The starting design is a 122-residue nanobody modelled against PqqD, the peptide chaperone of pyrroloquinoline quinone biosynthesis, from Deinococcus.

Target sequence: MSLHLYRGARLRYDRTREQHVLLRAEEVTELNATAFEILSLCDGRSDAAVVAELLTRYPQADPAELAADVAEFLAEAQASQWIQRTEGTP

Starting nanobody: QVQLVESGGGSAQPGGSLRLSCAVSGSTENAYGYGWFRQAPGKQRELVARIFRKGDVINYADSVKGRFTISRDNGWNTVYLQSNSLKPEDSAVYYCNVNVLTSSDGDSYNYWGQGTQVTVSS

The two are predicted to dock like this:
């Protein structure tokens, strides 16, 4: 399963709000740094690959806690139609 | 079970403001999102604003950005929608909503309040 932003969704920097946003359809989502970082990694890679990349960036993080936090965020993002999963050929 | 009770609806003039409140009670340990939706006659229910419990991520409909602000108290017992610069197009029944995850695969359940009417004069 490959992670992608939901169809038509885009990550942008909103100069007016001085904040990263996800733009989709007729919705704007103001993102904190963690949300932006995770969504930026949804570029066709797997869930495990997202966690692996974040562990290299944050070597002091507890791997089990980081994996759980990422899994929870991705579940919420999928439920909110910010991301979608596709069956991909590796 | 989650119970949601909206208040603060009513009538406003164009350019006016209303502050909606939603009292949240019950079993909210698995809640991930708290928000406001609205439904005008003949239209589908649409998102207005949602705030994620984790990380202060906030989702707005384009039509309300810059005019509406969602917020909450520290305990997540009350969620607010400050609705400024109201337009006749904002007239709708506004519903409080709590999203609860039911599986690790992103399945969820939505709790809804009874709704509160907002009417902006033309």

All structures and binding effects described here are computed, not measured. Numbering is sequential along each chain and follows no antibody scheme.

The binder's Ile58, Tyr60 and Asp62 pair backbone to backbone with target Glu30, Val28 and Glu26. In CDR2, Phe52 and Val57 rest against target Trp82, while Lys54 forms salt bridges with target Asp69 and Glu72. Tyr32 of CDR1 and Leu101 of CDR3 lie on the target helix around Glu76. Each mutant is made from, and compared with, the working design, meaning the best so far.

The first mutant combines D105I and S108V in CDR3, where Asp105 grazes target Gln78 and Ser108 grazes target Ala79. Predicted affinity falls. No reliable pose emerges, so contacts cannot explain the cost of making these peripheral residues hydrophobic.

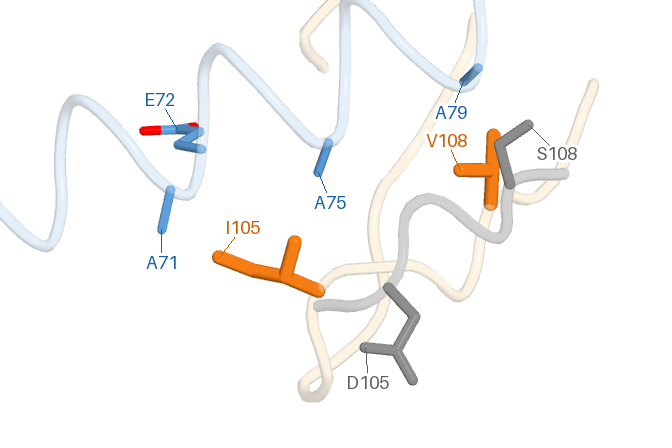
D105I and S108V are overlaid on the earlier pose near target Ala75 and Ala79, with old side chains gray, new ones orange and target residues blue. Dashes in these pictures mark polar contacts in a single prediction; only those that persist from model to model count as bonds in the text.

F52Y adds a hydroxyl to the CDR2 ring that touches target Ser80 and Trp82. This is predicted to weaken binding. The mutant's placement is uncertain, leaving the cause open.

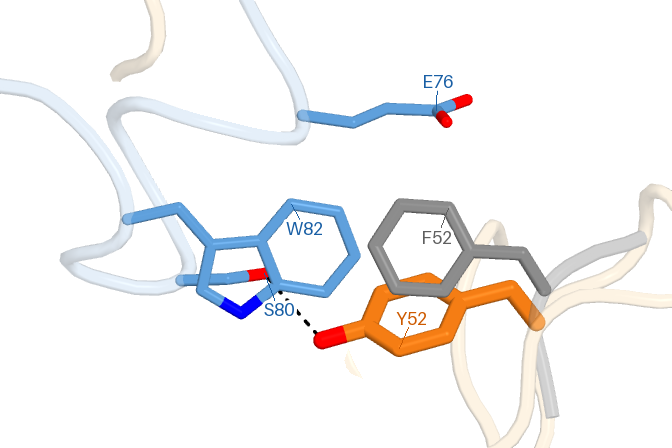
F52Y is shown with target Glu76, Ser80 and Trp82.

N59H replaces a CDR2 asparagine that hydrogen-bonds to target Thr29 and the backbone of Val28. The substitution is expected to hurt. There is no dependable pose, but a ring may be too bulky beside the paired strands.

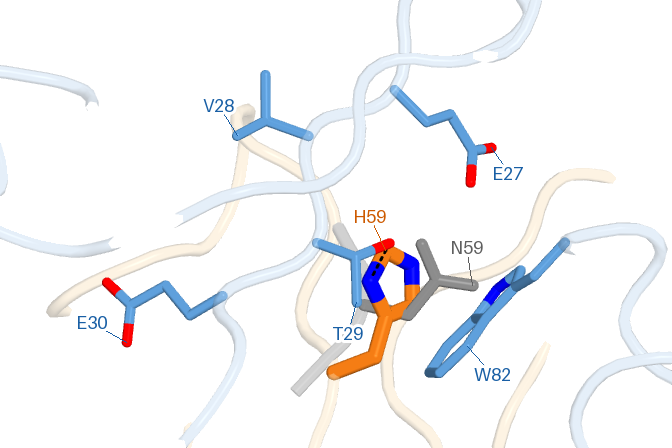
N59H appears beside target Glu27 through Glu30.

Y32K and V57E put charges where the binder meets target Glu76 and Ala79, and target Trp82, respectively. Together they are predicted to destabilize the complex. No clear pose results; either could be giving up useful nonpolar contact.

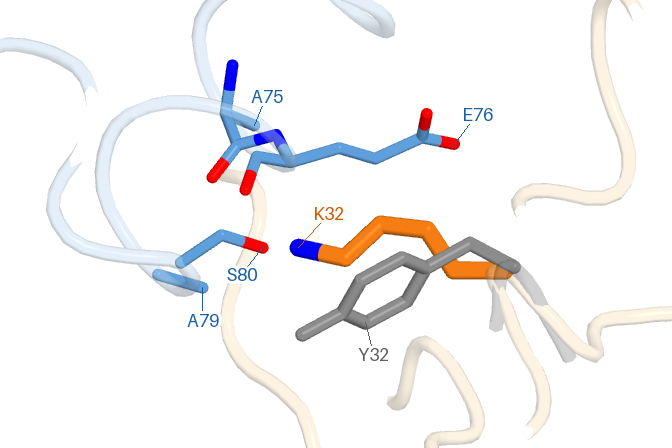
Y32K is overlaid on the earlier pose near target Glu76 and Ala79.

N59D alters the hydrogen-bonding partner of target Val28 and Thr29, while S108T enlarges the serine near target Ala79. This mutant is predicted to bind more weakly. Its pose is unresolved, though aspartate lacks asparagine's hydrogen-bond donor and might be repelled by target Glu27.

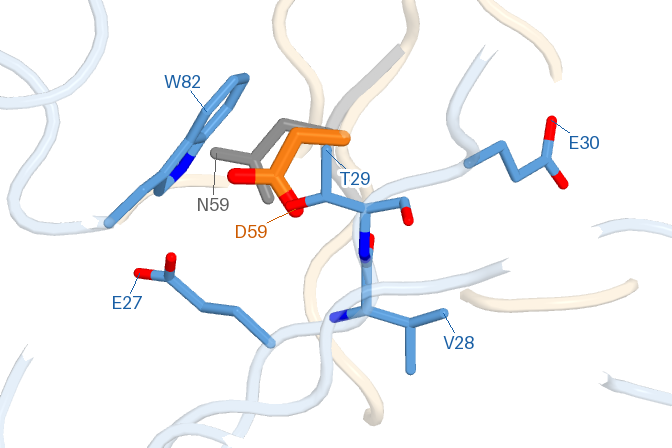
N59D is overlaid on the earlier pose near target Glu27, Val28 and Thr29.

D56G removes a CDR2 side chain that has no lasting target contact. Predicted affinity drops. Without a trustworthy pose, added loop flexibility is only a guess at the reason.

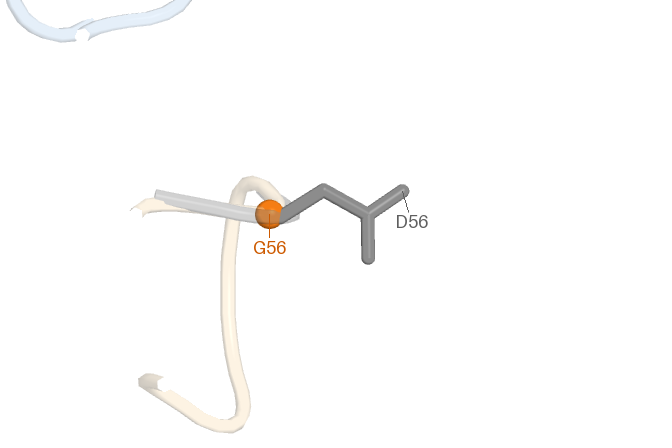
D56G is shown with no target residue close enough to draw.

V57I and I58Y change neighbours in CDR2: the valine touches target Trp82, and the isoleucine pairs its backbone with target Glu30. The pair is predicted to strengthen binding greatly and enters the working design. Ile57 now reaches target Leu31, Asn32 and Ala35 as well as Trp82, while Tyr58 keeps the backbone bond and lies against Glu30. Fuller packing probably outweighs the packing lost elsewhere at target Thr29 and Arg17, although this mutant cannot divide the credit between its substitutions.

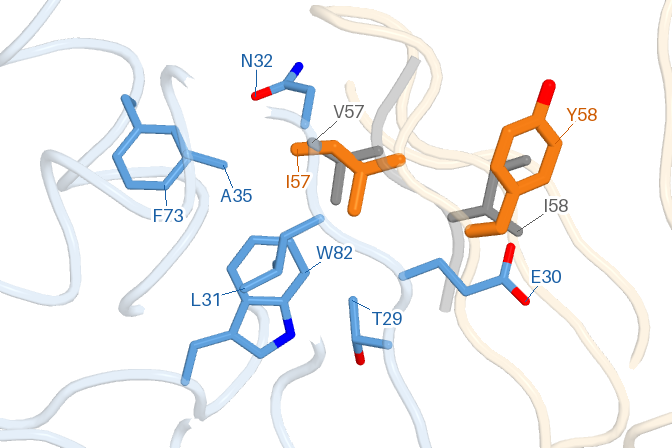
V57I and I58Y are shown with target Glu30, Leu31, Asn32, Ala35 and Trp82.

D56G is now made in this new background, again removing an aspartate with little target contact. Predicted affinity is essentially unchanged, and the substitution is not kept. Gly56 gains a backbone hydrogen bond with target Asn32, and binder Lys54 settles against target Glu72. Lost contacts with target Ser80, Asp69 and Leu31 may cancel these gains.

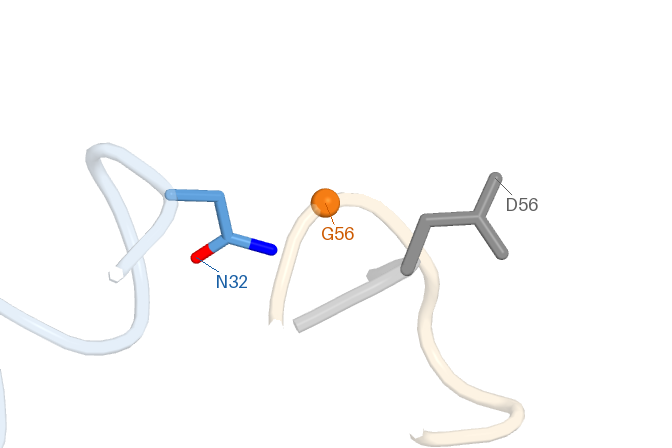
D56G appears beside target Asn32.

G55I adds a side chain to the CDR2 glycine whose backbone bonds to target Asn32, and L101F enlarges the leucine on target Ala75 and Glu76. The combination is expected to hurt badly. No credible pose remains. The loop may need glycine's backbone freedom, or the helix may not accommodate the ring.

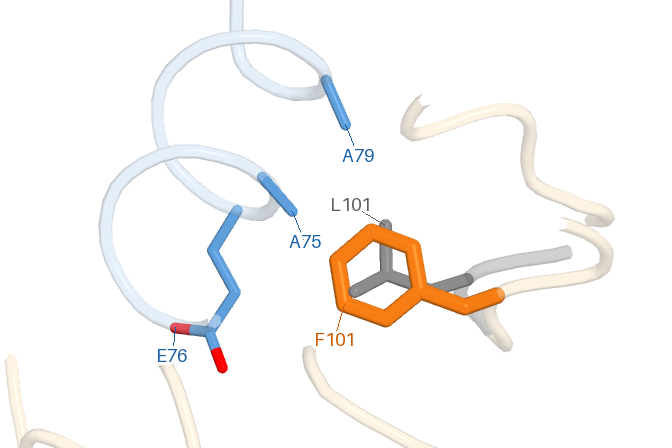
L101F is shown with target Ala75, Glu76 and Ala79.

Y32R replaces the CDR1 ring lying across target Glu76 and Ala79. Predicted affinity falls sharply. Arg32 still touches Glu76 but forms no salt bridge and loses Ala79, while binder Ile57 loses target Leu31 and Asn32. Despite its acidic residue, this patch seems to suit a flat ring better than a flexible cation.

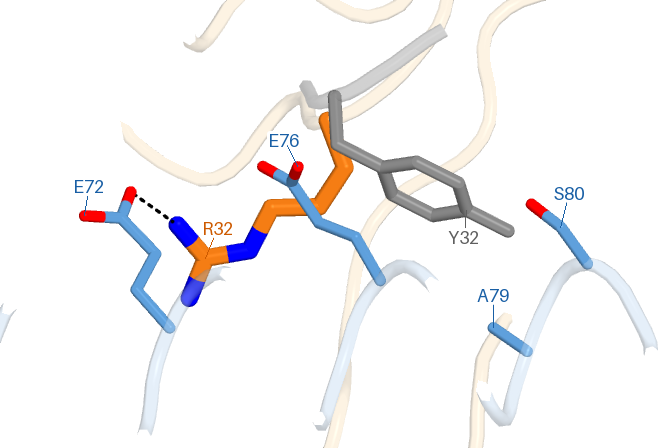
Y32R is shown with target Glu72, Glu76, Ala79 and Ser80.

I57V shortens the residue nestled among target Leu31, Asn32, Ala35 and Trp82, while N59V removes an amide now bonded to target Glu27, Val28 and Thr29. The mutant is predicted to bind more weakly. Val57 retains only Trp82, and Val59 touches Glu27 and Thr29 without hydrogen bonds. Either loss could be responsible.

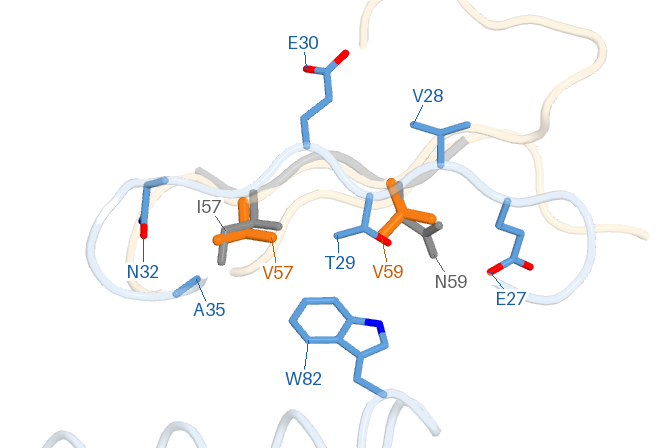
I57V and N59V are shown with target Glu27, Thr29, Asn32, Ala35 and Trp82.

N59S shortens that same asparagine facing target Glu27, Val28 and Thr29. It is predicted to stabilize the complex and is carried forward. Ser59 touches and hydrogen-bonds to Thr29 alone, and the binder loses its salt bridge to target Asp69 and its Tyr58 packing against target Glu30. The contacts therefore do not explain the gain; perhaps a small, neutral, polar group fits beside the strand with less strain.

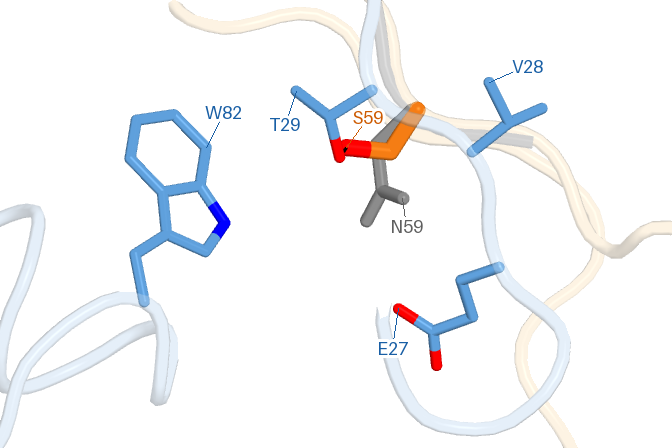
N59S is shown with target Glu27, Val28, Thr29 and Trp82.

F52Y and D56G next come together, changing the ring on target Ser80 and Trp82 and an aspartate that only skims target Glu30, Leu31 and Asn32. Predicted affinity rises, and both join the working design. Tyr52 keeps Trp82 but not Ser80, and Gly56 bonds to the Asn32 backbone. Binder Lys54 gains packing against target Phe73 and Glu76, plus a salt bridge to the latter. Neither substitution helped alone in earlier backgrounds, so the benefit may depend on their pairing, on binder Ser59, or on both.

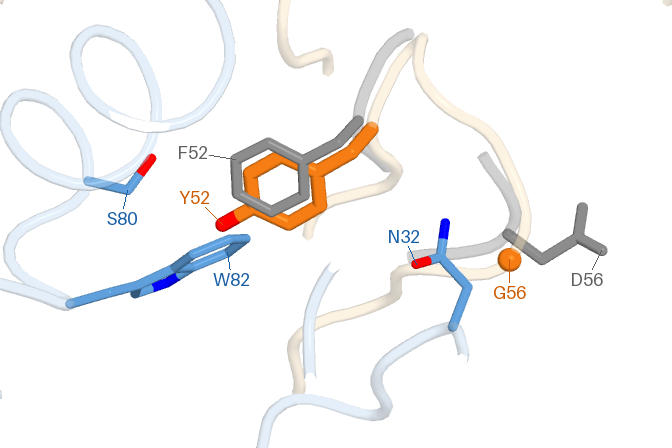
F52Y and D56G are shown with target Asn32, Ser80 and Trp82.

Y52T removes the ring against target Trp82, while S104D adds a charge in CDR3 at a glancing contact with target Ala75. They are predicted to destabilize the complex severely. The pose is uncertain, but lost aromatic packing and repulsion from the acidic helix are both plausible causes.

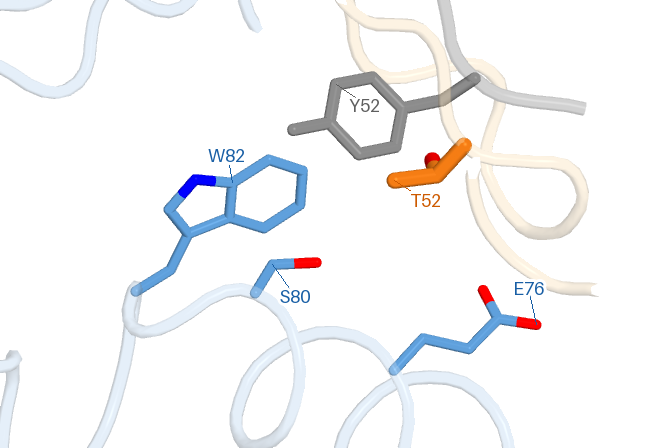
Y52T is shown with target Glu76, Ser80 and Trp82.

I57T puts a smaller, polar residue where isoleucine contacts target Asn32 and Trp82. This is predicted to weaken binding greatly. Thr57 keeps only Trp82, and binder Lys54 loses target Phe73 and its salt bridge to target Glu76. Valine had similarly limited reach, suggesting that isoleucine's extra nonpolar bulk helps seat the loop.

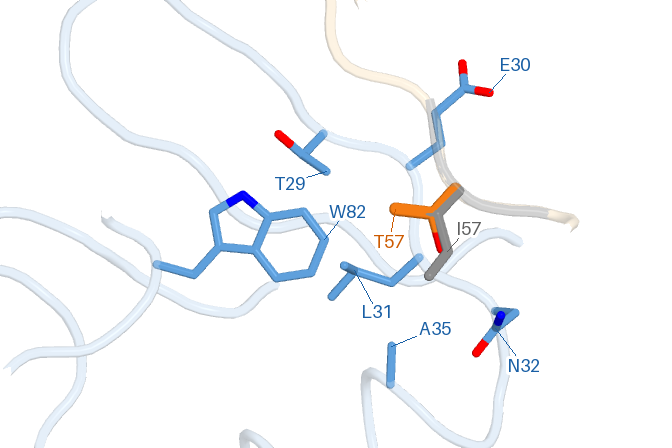
I57T is shown with target Leu31, Asn32, Ala35 and Trp82.

L101V trims the CDR3 leucine resting on target Ala75 and Glu76. Predicted affinity falls steeply. Val101 touches the same residues, although binder Lys54 no longer packs against Glu76. These modest changes hardly explain so large a loss; leucine may simply fit the helix more closely.

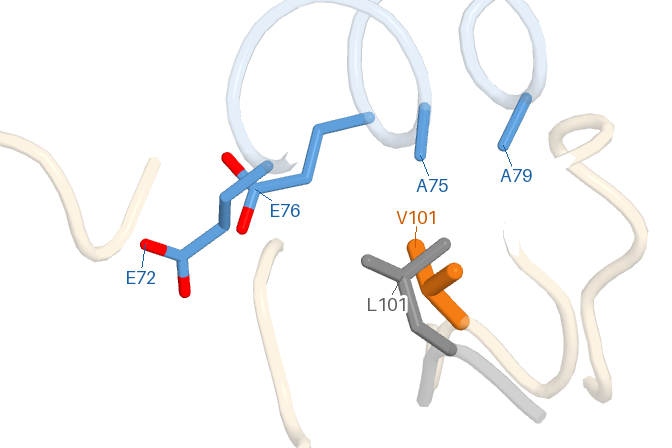
L101V is shown with target Glu72, Ala75, Glu76 and Ala79.

The best design overall carries F52Y, D56G, V57I, I58Y and N59S. It has a confidently modelled interface and is predicted to bind far more tightly than the starting nanobody.

Final sequence: QVQLVESGGGSAQPGGSLRLSCAVSGSTENAYGYGWFRQAPGKQRELVARIYRKGGIYSYADSVKGRFTISRDNGWNTVYLQSNSLKPEDSAVYYCNVNVLTSSDGDSYNYWGQGTQVTVSS

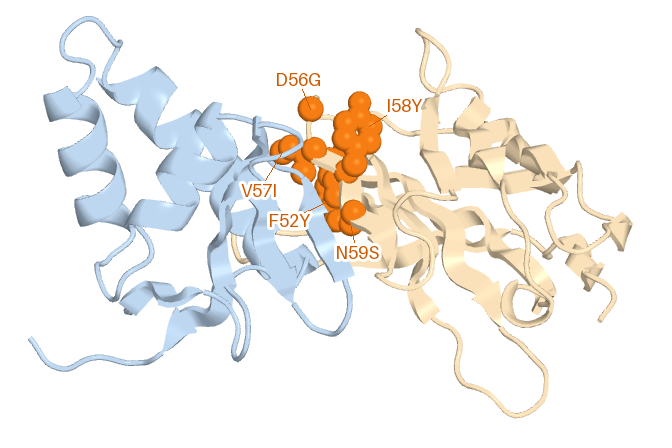
The final complex is shown with the target pale blue, the binder pale orange and side chains that differ from the start as orange spheres.

For this target, the predictions favor a binder that pairs its backbone along the target stretch from Glu26 to Asn32 while covering Trp82 and the adjacent helix. Along that stretch, they prefer isoleucine at binder position 57, accompanied by tyrosine at 58, and a small, neutral hydrogen-bonding residue, serine, at 59. Glycines at 55 and 56 offer backbone bonds to target Asn32, and an aromatic residue at 52 covers target Trp82, though Tyr52 and Gly56 are favored only together, in the later background. On the helix, the predictions favor keeping binder Tyr32 and Leu101, with Lys54 meeting target Glu72 and Glu76.

They disfavor a positive charge at binder position 32, a shorter or polar residue at 57, histidine at 59 and valine at 101. On the less direct evidence of paired substitutions, they also caution against bulk at 55 or 101, loss of the ring at 52, aspartate or valine at 59, and hydrophobic or acidic additions at the edge of CDR3.